# Case Study: A Nanobody Against a Phage Tail Assembly Protein

Target, the phage tail assembly protein from Bradyrhizobium: MSDTKFKLSKALQTHSGEVSELTLKEPTARLFVAHGEPFKIRVITNADESQNVEYDFDNAKMVKFLAGMVEPKVDDLIIGGLRASDYLSLRMRAAEVIIGITGTDPTQPSAA

Starting binder, a nanobody numbered sequentially from its first residue: EVQLVESGGGLVQAGGSLRLSCVASGIDHMSPEMAWYRQPPGNERDWVATIFGRLTLYADSVKGRFTVSRDNAKNTLYLQMNSLEPEDTATYYCWDNLRKIWGQGTLVTVSS

A model of the two together, with the target as the first chain:
């Protein structure tokens, strides 16, 4: 079970009461089929020749993914009401979960 | 508090090998993107390698000799350094690109 817990800095108010912690679940293929890719990855070559990766988030798709990934269940409108700092952190944690689905090779060196 | 601690440095003869480790603490998972940098004595910090999931990227000077890898279960990043040369002498640092934190460094000295 690959549950990722995320504590909110400001609790969400829902019909079921106050929520101060979300659990991120692995997305199903249905989320990708319905919404497409919630982010893209770019390799950046810096002036000093170093290379790193940057995310290019689609926030509209990301809120749809979060609504389908979190427990307790909150819809995308409630996700949109998060404090901005909580949203930005949560989307990064969700991206980490999504990447883990595609790159599960915990003890092997890179094949690149 | 998230901390990165490098180890495995030491004195080695030219042509030898070392494996460096970087253990991340204070988090459930390492960032998807981690990197190694090195600082030769009296010089600026140079990029060595980046790992993003299964993607690996290397500076030209180490390509074919160094291999970056990770073990997510142990929250550990590795750098396997083969065919070491005196110009590889440096303090090696682990870098978490998402969290923007450095490790404390581990010294590698390659003697001729």
């Amino acid at each position: 079970m690959s549950d990722t817990k995320f504590k909110l800095s400001k609790a969400l108010q829902t019909h079921s009461g106050e929520v101060s912690e979300l659990t991120l679940k692995e997305p199903t293929a249905r989320l990708f089929v319905a919404h497409g890719e919630p982010f893209k990855i770019r390799v950046i070559t810096n002036a000093d020749e170093s290379q790193n990766v940057e995310y290019d988030f689609d926030n509209a798709k990301m809120v749809k993914f979060l609504a389908g990934m979190v427990e307790p269940k909150v819809d995308d409108l409630i996700i949109g009401g998060l404090r901005a700092s909580d949203y930005l952190s949560l989307r990064m944690r969700a991206a980490e979960v999504i990447i883990g689905i595609t790159g599960t090779d915990p003890t092997q060196p890179s094949a690149a | 508090e998230v901390q990165l601690v490098e180890s495995g440095g030491g004195l080695v003869q030219a042509g030898g090998s070392l494996r460096l480790s970087c253990v991340a603490s204070g988090i459930d998972h390492m960032s998807p993107e981690m990197a190694w940098y090195r600082q030769p004595p009296g010089n600026e910090r140079d990029w060595v390698a980046t790992i993003f999931g299964r993607l690996t990227l290397y500076a030209d000077s180490v390509k074919g000799r160094f291999t970056v890898s990770r073990d997510n279960a142990k929250n550990t990043l590795y750098l396997q350094m083969n065919s070491l040369e005196p110009e590889d002498t440096a303090t090696y640092y682990c870098w978490d690109n998402l969290r923007k934190i450095w490790g404390q460094g581990t010294l590698v000295t390659v003697s001729s």

Every structure here is predicted, and every statement about binding is computed from those structures, not measured.

## 1. E33->Q

The first variant changes one CDR1 residue of the binder, E33->Q. Versus the starting design, it is predicted to bind better, and it becomes the current lead. E33 packs against the target's N52 and V53, and its side chain hydrogen-bonds to the backbone of V53. Q33 keeps all of these contacts, although the pose shifts and the binder's L98 no longer packs against the target's M92. Since the direct contacts are the same, the gain may come from the charge: glutamine fills nearly the same space as glutamate and can still hydrogen-bond, but it brings no negative charge into the interface.

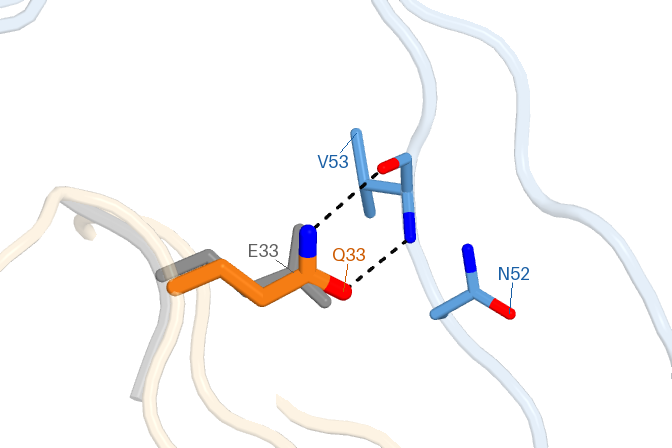
Close-up of E33->Q beside the target's N52 and V53, with the old side chain in gray, the new one in orange and the target's residues in blue. These views use one predicted model apiece and draw its polar contacts as dashes; some don't hold up in repeat predictions, and the text doesn't count them.

## 2. P32->A

The next edit, P32->A, is at the neighboring CDR1 position. Once it is introduced, the binder becomes a far tighter one by prediction, and A32 is carried forward. P32 packs on the target's E96 and I99. A32 still packs on I99, and its backbone now hydrogen-bonds to E96. Elsewhere, the binder's L98 gains packing against E96, while H29 gives up a hydrogen bond to that same residue. A plausible reading is that the smaller alanine lets the CDR1 backbone approach E96 in a way that proline does not.

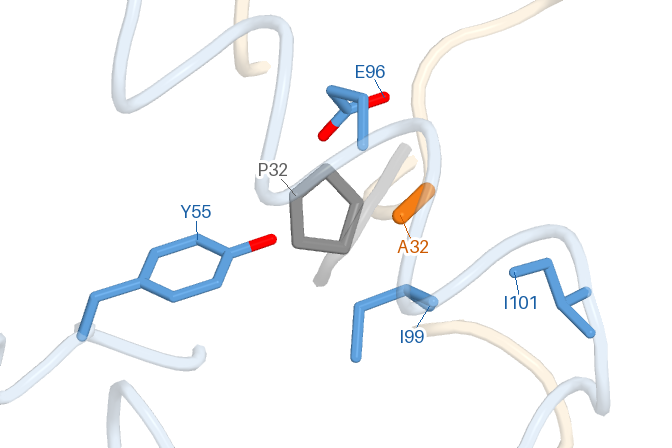
Close-up of P32->A with the target's Y55, E96, I99 and I101.

## 3. L55->M

L55->M exchanges one greasy CDR2 side chain for another. The modelled interaction between the target and this variant is essentially unaffected, so the current lead stays as it was, with L55. L55 touches the target's V43 and V53 only lightly. M55 does the same and adds a slight contact with I41. Both side chains are nonpolar and similar in size, which probably explains why so little changes.

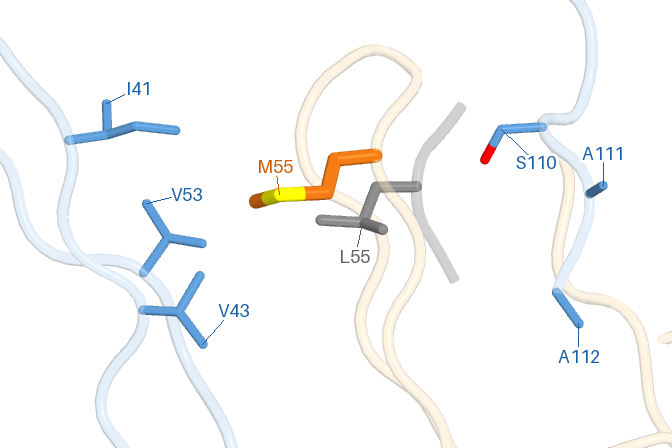
Close-up of L55->M with the target's I41, V43, V53, S110, A111 and A112.

## 4. D28->E/G53->L/R99->Y

This variant makes three edits at once: D28->E in CDR1, G53->L in CDR2 and R99->Y in CDR3. With the current lead as the baseline, the combination is predicted to lower affinity for the target, and none of it is kept. Taken singly, the new contacts look like gains. D28 only grazes the target's S2 and D3, whereas E28 packs on M1 and D3. G53 lightly touches I99 and G103, whereas L53 packs on I99. R99 has no steady partner, and Y99 brushes R93. The visible loss is that A32 no longer packs on I99. Perhaps the larger L53 competes with A32 for that residue, but with three edits made together, none can be singled out for the result.

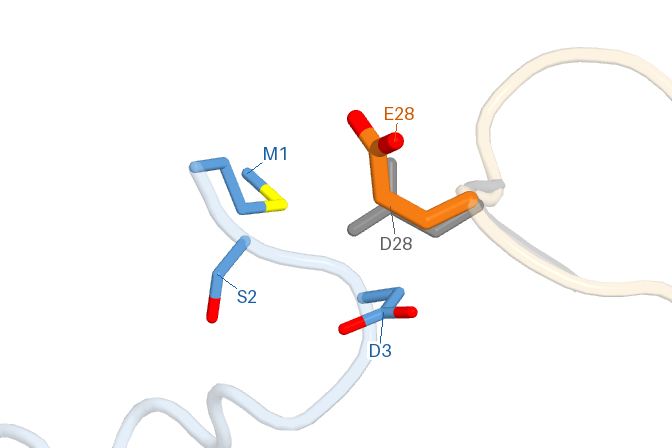
Close-up of D28->E with the target's M1, S2 and D3, the old binder laid onto the new pose.

## 5. L55->Y

L55->Y returns to the CDR2 position where methionine was tried. Versus the current lead, this variant is predicted to bind far worse, and L55 remains. The light contacts of L55 with the target's V43 and V53 disappear, leaving Y55 with only a faint touch on I41. The effects reach further: A32 trades its packing on I99 for packing on E96, and L98 loses its packing on E96. Tyrosine is bulkier than leucine or methionine and carries a polar hydroxyl, so it may be a poor match for this nonpolar patch.

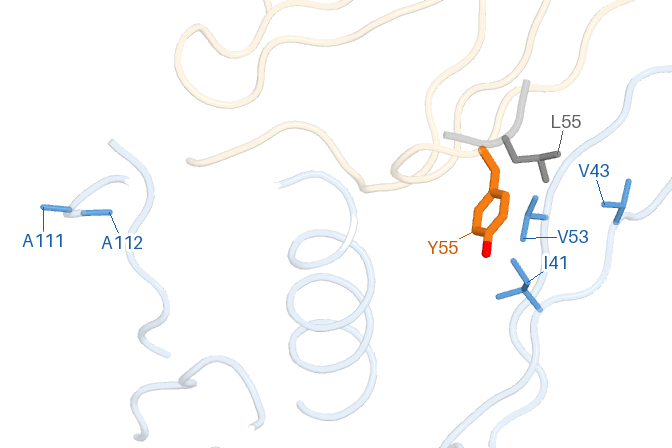
Close-up of L55->Y with the target's I41, V43, V53, A111 and A112.

## 6. D28->N/S31->G/A32->L

Three CDR1 edits come together here: D28->N, S31->G and A32->L. Once they are introduced, the binder becomes a far weaker one by prediction, and the current lead is unchanged. N28 loses the light contacts that D28 makes with the target's S2 and D3. G31 still brushes E96, as S31 does. L32 packs on both E96 and I99, but the backbone hydrogen bond that A32 makes to E96 is gone. The pose shifts, L98 stops packing on E96, and R54 picks up a hydrogen bond to the backbone of G103. The larger leucine may hold the CDR1 backbone away from E96, though the other two edits could also contribute.

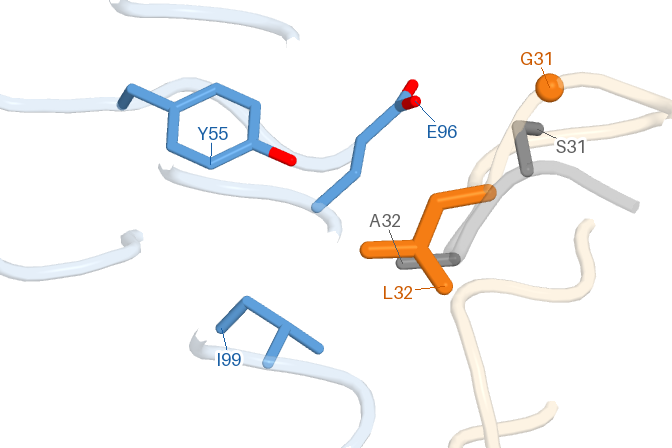
Close-up of A32->L and S31->G with the target's Y55, E96 and I99.

## 7. R54->K

R54->K swaps one positively charged CDR2 residue for another. The predicted interaction between the target and this variant is about the same as before, so R54 stays in the current lead. R54 packs on the target's G103 and shares a backbone-to-backbone hydrogen bond with it, while K54 merely grazes that glycine. The contacts alone would suggest a loss. That none is predicted hints that this edge of the interface contributes little, or that keeping the positive charge is enough.

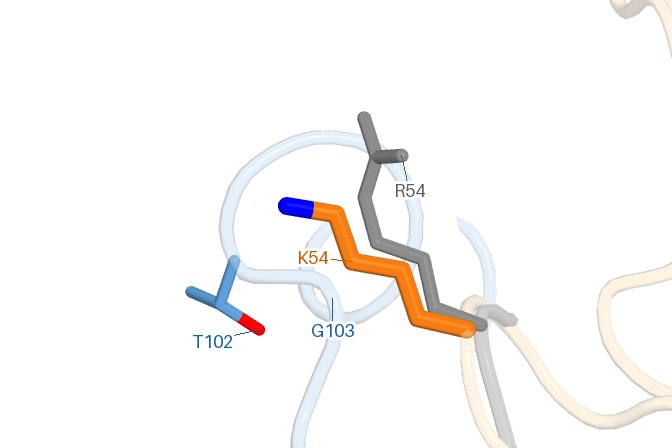
Close-up of R54->K with the target's T102 and G103.

## 8. L98->I

L98->I is a small change of shape in CDR3. With the current lead as the baseline, it is predicted to lower affinity for the target by a large margin, and L98 is retained. L98 packs on the target's M92 and E96, whereas I98 keeps only M92. The pose shifts, and H29 moves in to pack on R93 and hydrogen-bond to E96, which does not make up for the change. Leucine and isoleucine are about equally greasy and differ mainly in where they branch, so side-chain shape seems to matter here.

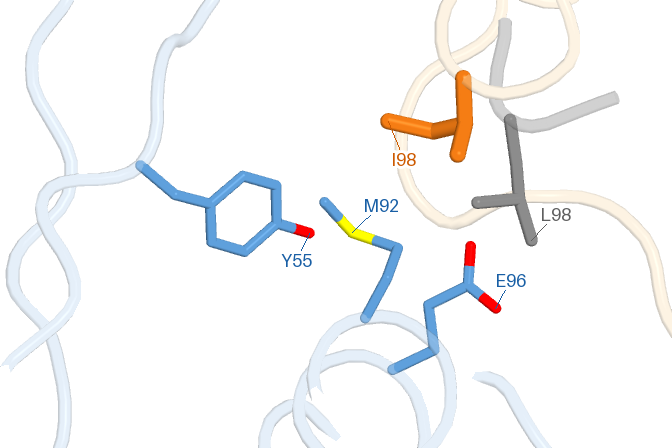
Close-up of L98->I with the target's Y55, M92 and E96.

## 9. F52->Y

F52->Y adds a single hydroxyl group to an aromatic ring in CDR2. Versus the current lead, this variant is predicted to bind worse, and F52 stays. F52 packs on the target's I41, V53, Y55 and I99. Y52 keeps all four contacts and adds a hydrogen bond to Y55, so the contact list does not explain the drop. One possibility is that placing a polar hydroxyl in this largely greasy pocket costs more than the new hydrogen bond returns.

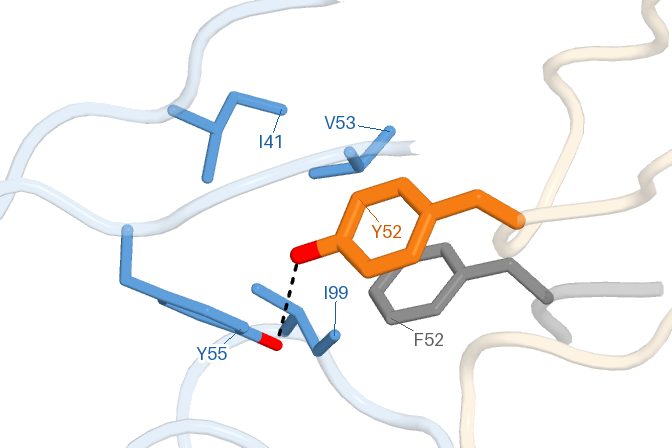
Close-up of F52->Y with the target's I41, V53, Y55 and I99.

## 10. R99->K

R99->K exchanges one positive charge for another in CDR3. Once it is introduced, the binder becomes neither tighter nor weaker by prediction, and the current lead keeps R99. Neither side chain has a steady partner on the target in these models. With the charge conserved and no contact to lose, a flat result is unsurprising.

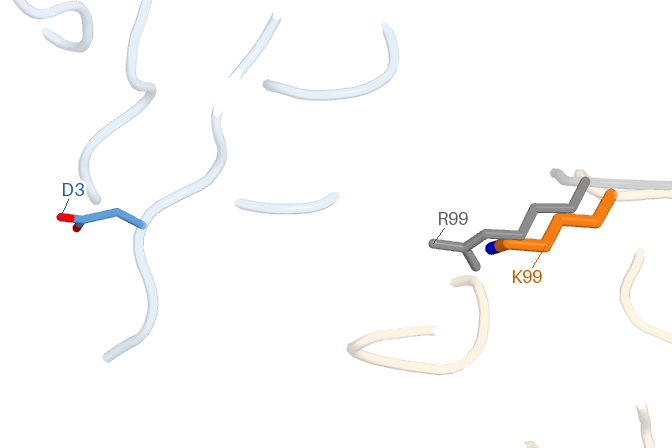
Close-up of R99->K near the target's D3.

## 11. H29->D

H29->D places an acidic residue in CDR1, next to D28. The modelled interaction between the target and this variant suffers, and H29 is kept. H29 has no steady contact in the current lead. D29, by contrast, packs on the target's M1 and S2 and hydrogen-bonds to their backbone. The new contacts therefore do not account for the loss. Charge might: the edit adds a second negative charge beside D28, in a region where the target already presents D3.

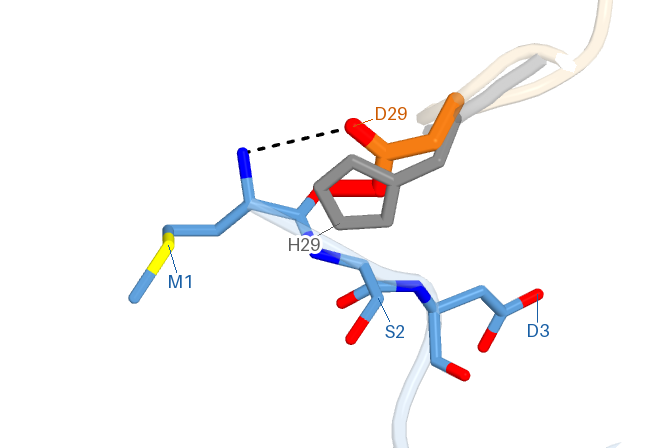
Close-up of H29->D with the target's M1, S2 and D3.

## 12. F52->W/G53->V/L57->M

Three CDR2 edits are made together: F52->W, G53->V and L57->M. With the current lead as the baseline, the combination is predicted to raise affinity for the target, and all three edits are carried forward. W52 still packs on the target's I41, V53 and I99, and it replaces F52's packing on Y55 with a hydrogen bond to that residue. The binder's new V53 lightly touches I99, as G53 did, but no longer reaches G103. M57 keeps L57's packing on V43 and Q51 and extends it to N52. The larger side chains at 52 and 57 may simply cover more of the target, but the gain belongs to the set, not to any one edit.

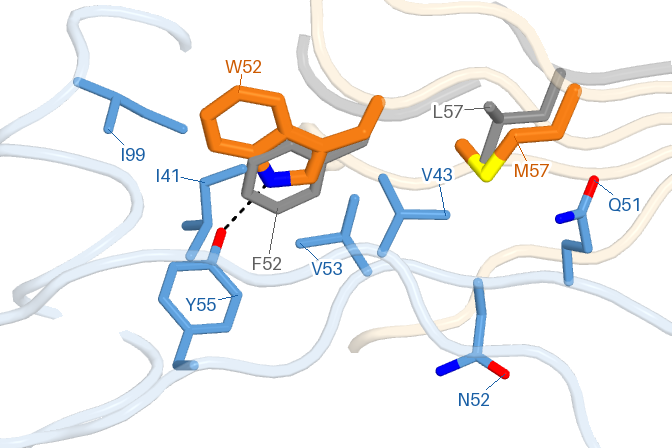
Close-up of F52->W and L57->M with the target's I41, V43, Q51, N52, V53, Y55 and I99.

## 13. S31->R/W52->Y/L98->V

This variant combines one edit from each loop: S31->R in CDR1, W52->Y in CDR2 and L98->V in CDR3. Versus the current lead, it is predicted to bind far worse, and none of the edits is kept. S31 lightly touches the target's E96 and I101, while R31 sits near R93, a residue of like charge. Y52 loses W52's packing on I41, gains packing on Y55 and keeps the hydrogen bond there. V98 loses both of L98's partners, M92 and E96. The pose shifts, and A32's backbone hydrogen bond to E96 breaks, while the binder's V53 and M57 gain packing on the target's I99 and V53 respectively. The shorter V98 may fall short of its former partners, but the share of each edit cannot be separated.

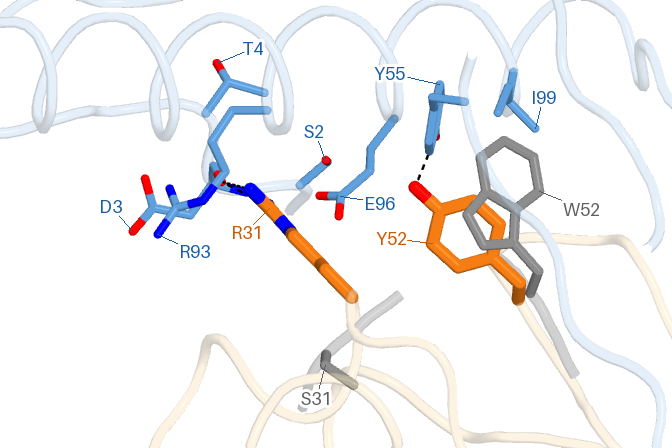
Close-up of W52->Y and S31->R with the target's S2, D3, T4, Y55, R93, E96 and I99, the old binder laid onto the new pose.

## 14. S31->Y

S31->Y is tested alone in CDR1. Once it is introduced, the binder becomes a far weaker one by prediction, and S31 stays. Y31 packs on the target's E96, where S31 makes only a light touch, and the binder's V53 now packs on I99. Against this, L98 loses its packing on both M92 and E96. The bulky ring may take up space near E96 that L98 otherwise uses.

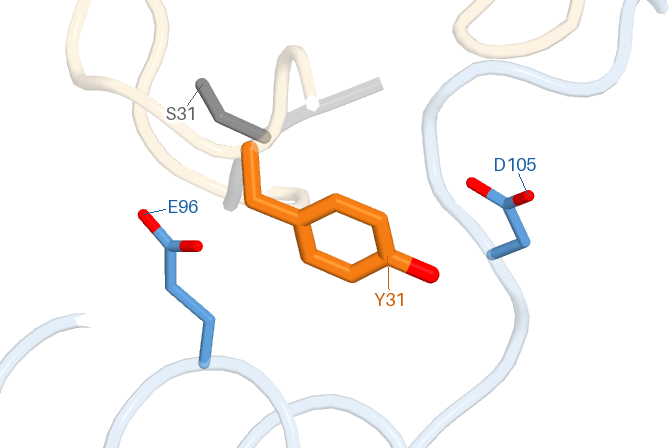
Close-up of S31->Y with the target's E96 and D105.

## 15. G26->Q/D28->Y/S31->E

Three CDR1 edits are combined: G26->Q, D28->Y and S31->E. The predicted interaction between the target and this variant suffers badly, and the current lead is unchanged. Q26 loses G26's light touch on the target's M1. Y28 loses D28's hydrogen bond to S2, along with its uneasy closeness to D3, a residue of like charge. E31 lies near E96, so two negative charges now face each other, a likely source of strain. A32's backbone hydrogen bond to E96 and L98's packing on E96 are both lost. H29 gains a hydrogen bond to E96 and R54 packs on Q108, without rescuing the prediction. The three effects remain entangled.

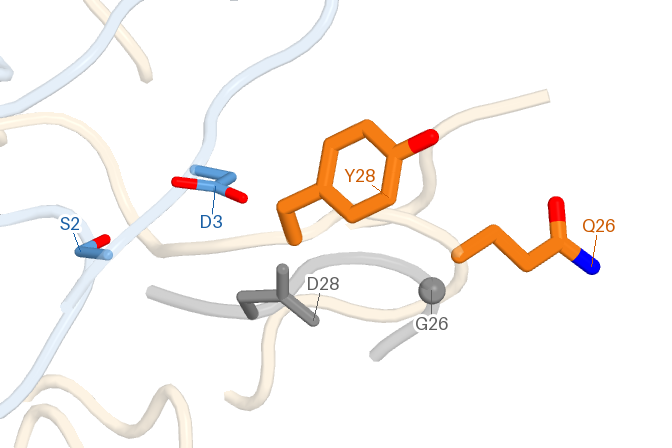
Close-up of D28->Y and G26->Q with the target's S2 and D3.

## 16. S31->N

S31->N introduces a modest, uncharged polar side chain in CDR1. With the current lead as the baseline, it is predicted to lower affinity for the target by a large margin, and S31 is retained. N31 packs on the target's E96, but the pose shifts, A32's backbone hydrogen bond to E96 is lost, and L98 no longer packs on M92 or E96. Even this small increase in size over serine may be enough to disturb the neighboring contacts.

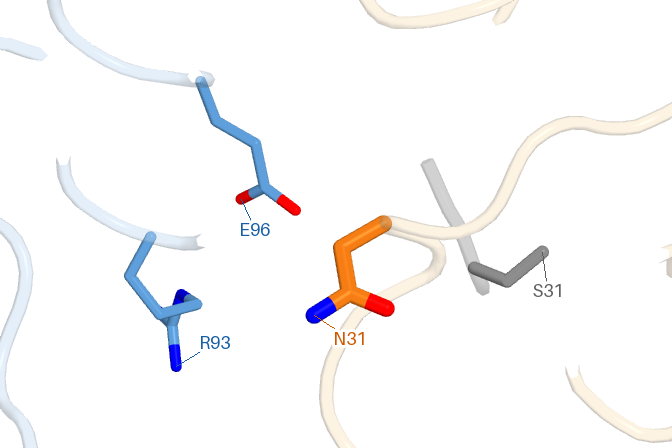
Close-up of S31->N with the target's R93 and E96, the old binder laid onto the new pose.

## The final design

The best design overall is the lead from the twelfth variant, which differs from the start by P32->A, E33->Q, F52->W, G53->V and L57->M. It is predicted to bind far better than the starting design.

Final binder: EVQLVESGGGLVQAGGSLRLSCVASGIDHMSAQMAWYRQPPGNERDWVATIWVRLTMYADSVKGRFTVSRDNAKNTLYLQMNSLEPEDTATYYCWDNLRKIWGQGTLVTVSS

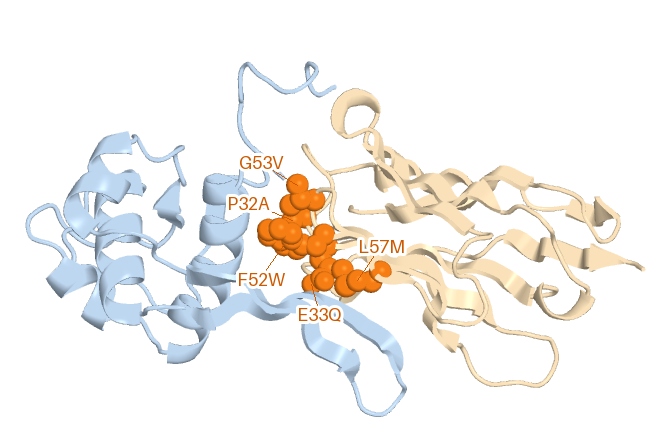
The whole final complex, with the target in pale blue, the binder in pale orange and the side chains that differ from the start as orange spheres.

## What this target wants from a binder

The predictions favor a compact CDR1 against the target's E96. Alanine at 32 does far better than proline, with its backbone hydrogen-bonded to E96; leucine there was seen only in a losing combination. Serine at 31 is best left alone: tyrosine and asparagine each weaken the predicted binding greatly, and glycine, arginine and glutamate appear only in combinations that fare as badly. At 33, a neutral side chain that can hydrogen-bond to the backbone of the target's V53 is favored over an acidic one.

CDR2 should offer nonpolar bulk to the target's I41, V43, V53 and I99. At 52, phenylalanine is favored over tyrosine; tryptophan looks promising but arrived together with V53 and M57, so its own share is unknown. At 55, leucine and methionine serve equally well and tyrosine poorly.

In CDR3, leucine at 98 is the side chain to keep, packed on M92 and E96. Isoleucine is far worse, and valine failed in company with other edits.

Charge deserves care near the target's D3. Aspartate at 29 is disfavored, while D28, which hydrogen-bonds to S2, is present in every lead, and its replacements were tried only alongside other edits. Positions 54 and 99 accept either arginine or lysine, and in the final model R99 forms a salt bridge with D3.

Above all, a new contact is not automatically a gain. Several variants add packing or hydrogen bonds and are still predicted to bind worse, often when the contacts of A32 or L98 are disturbed.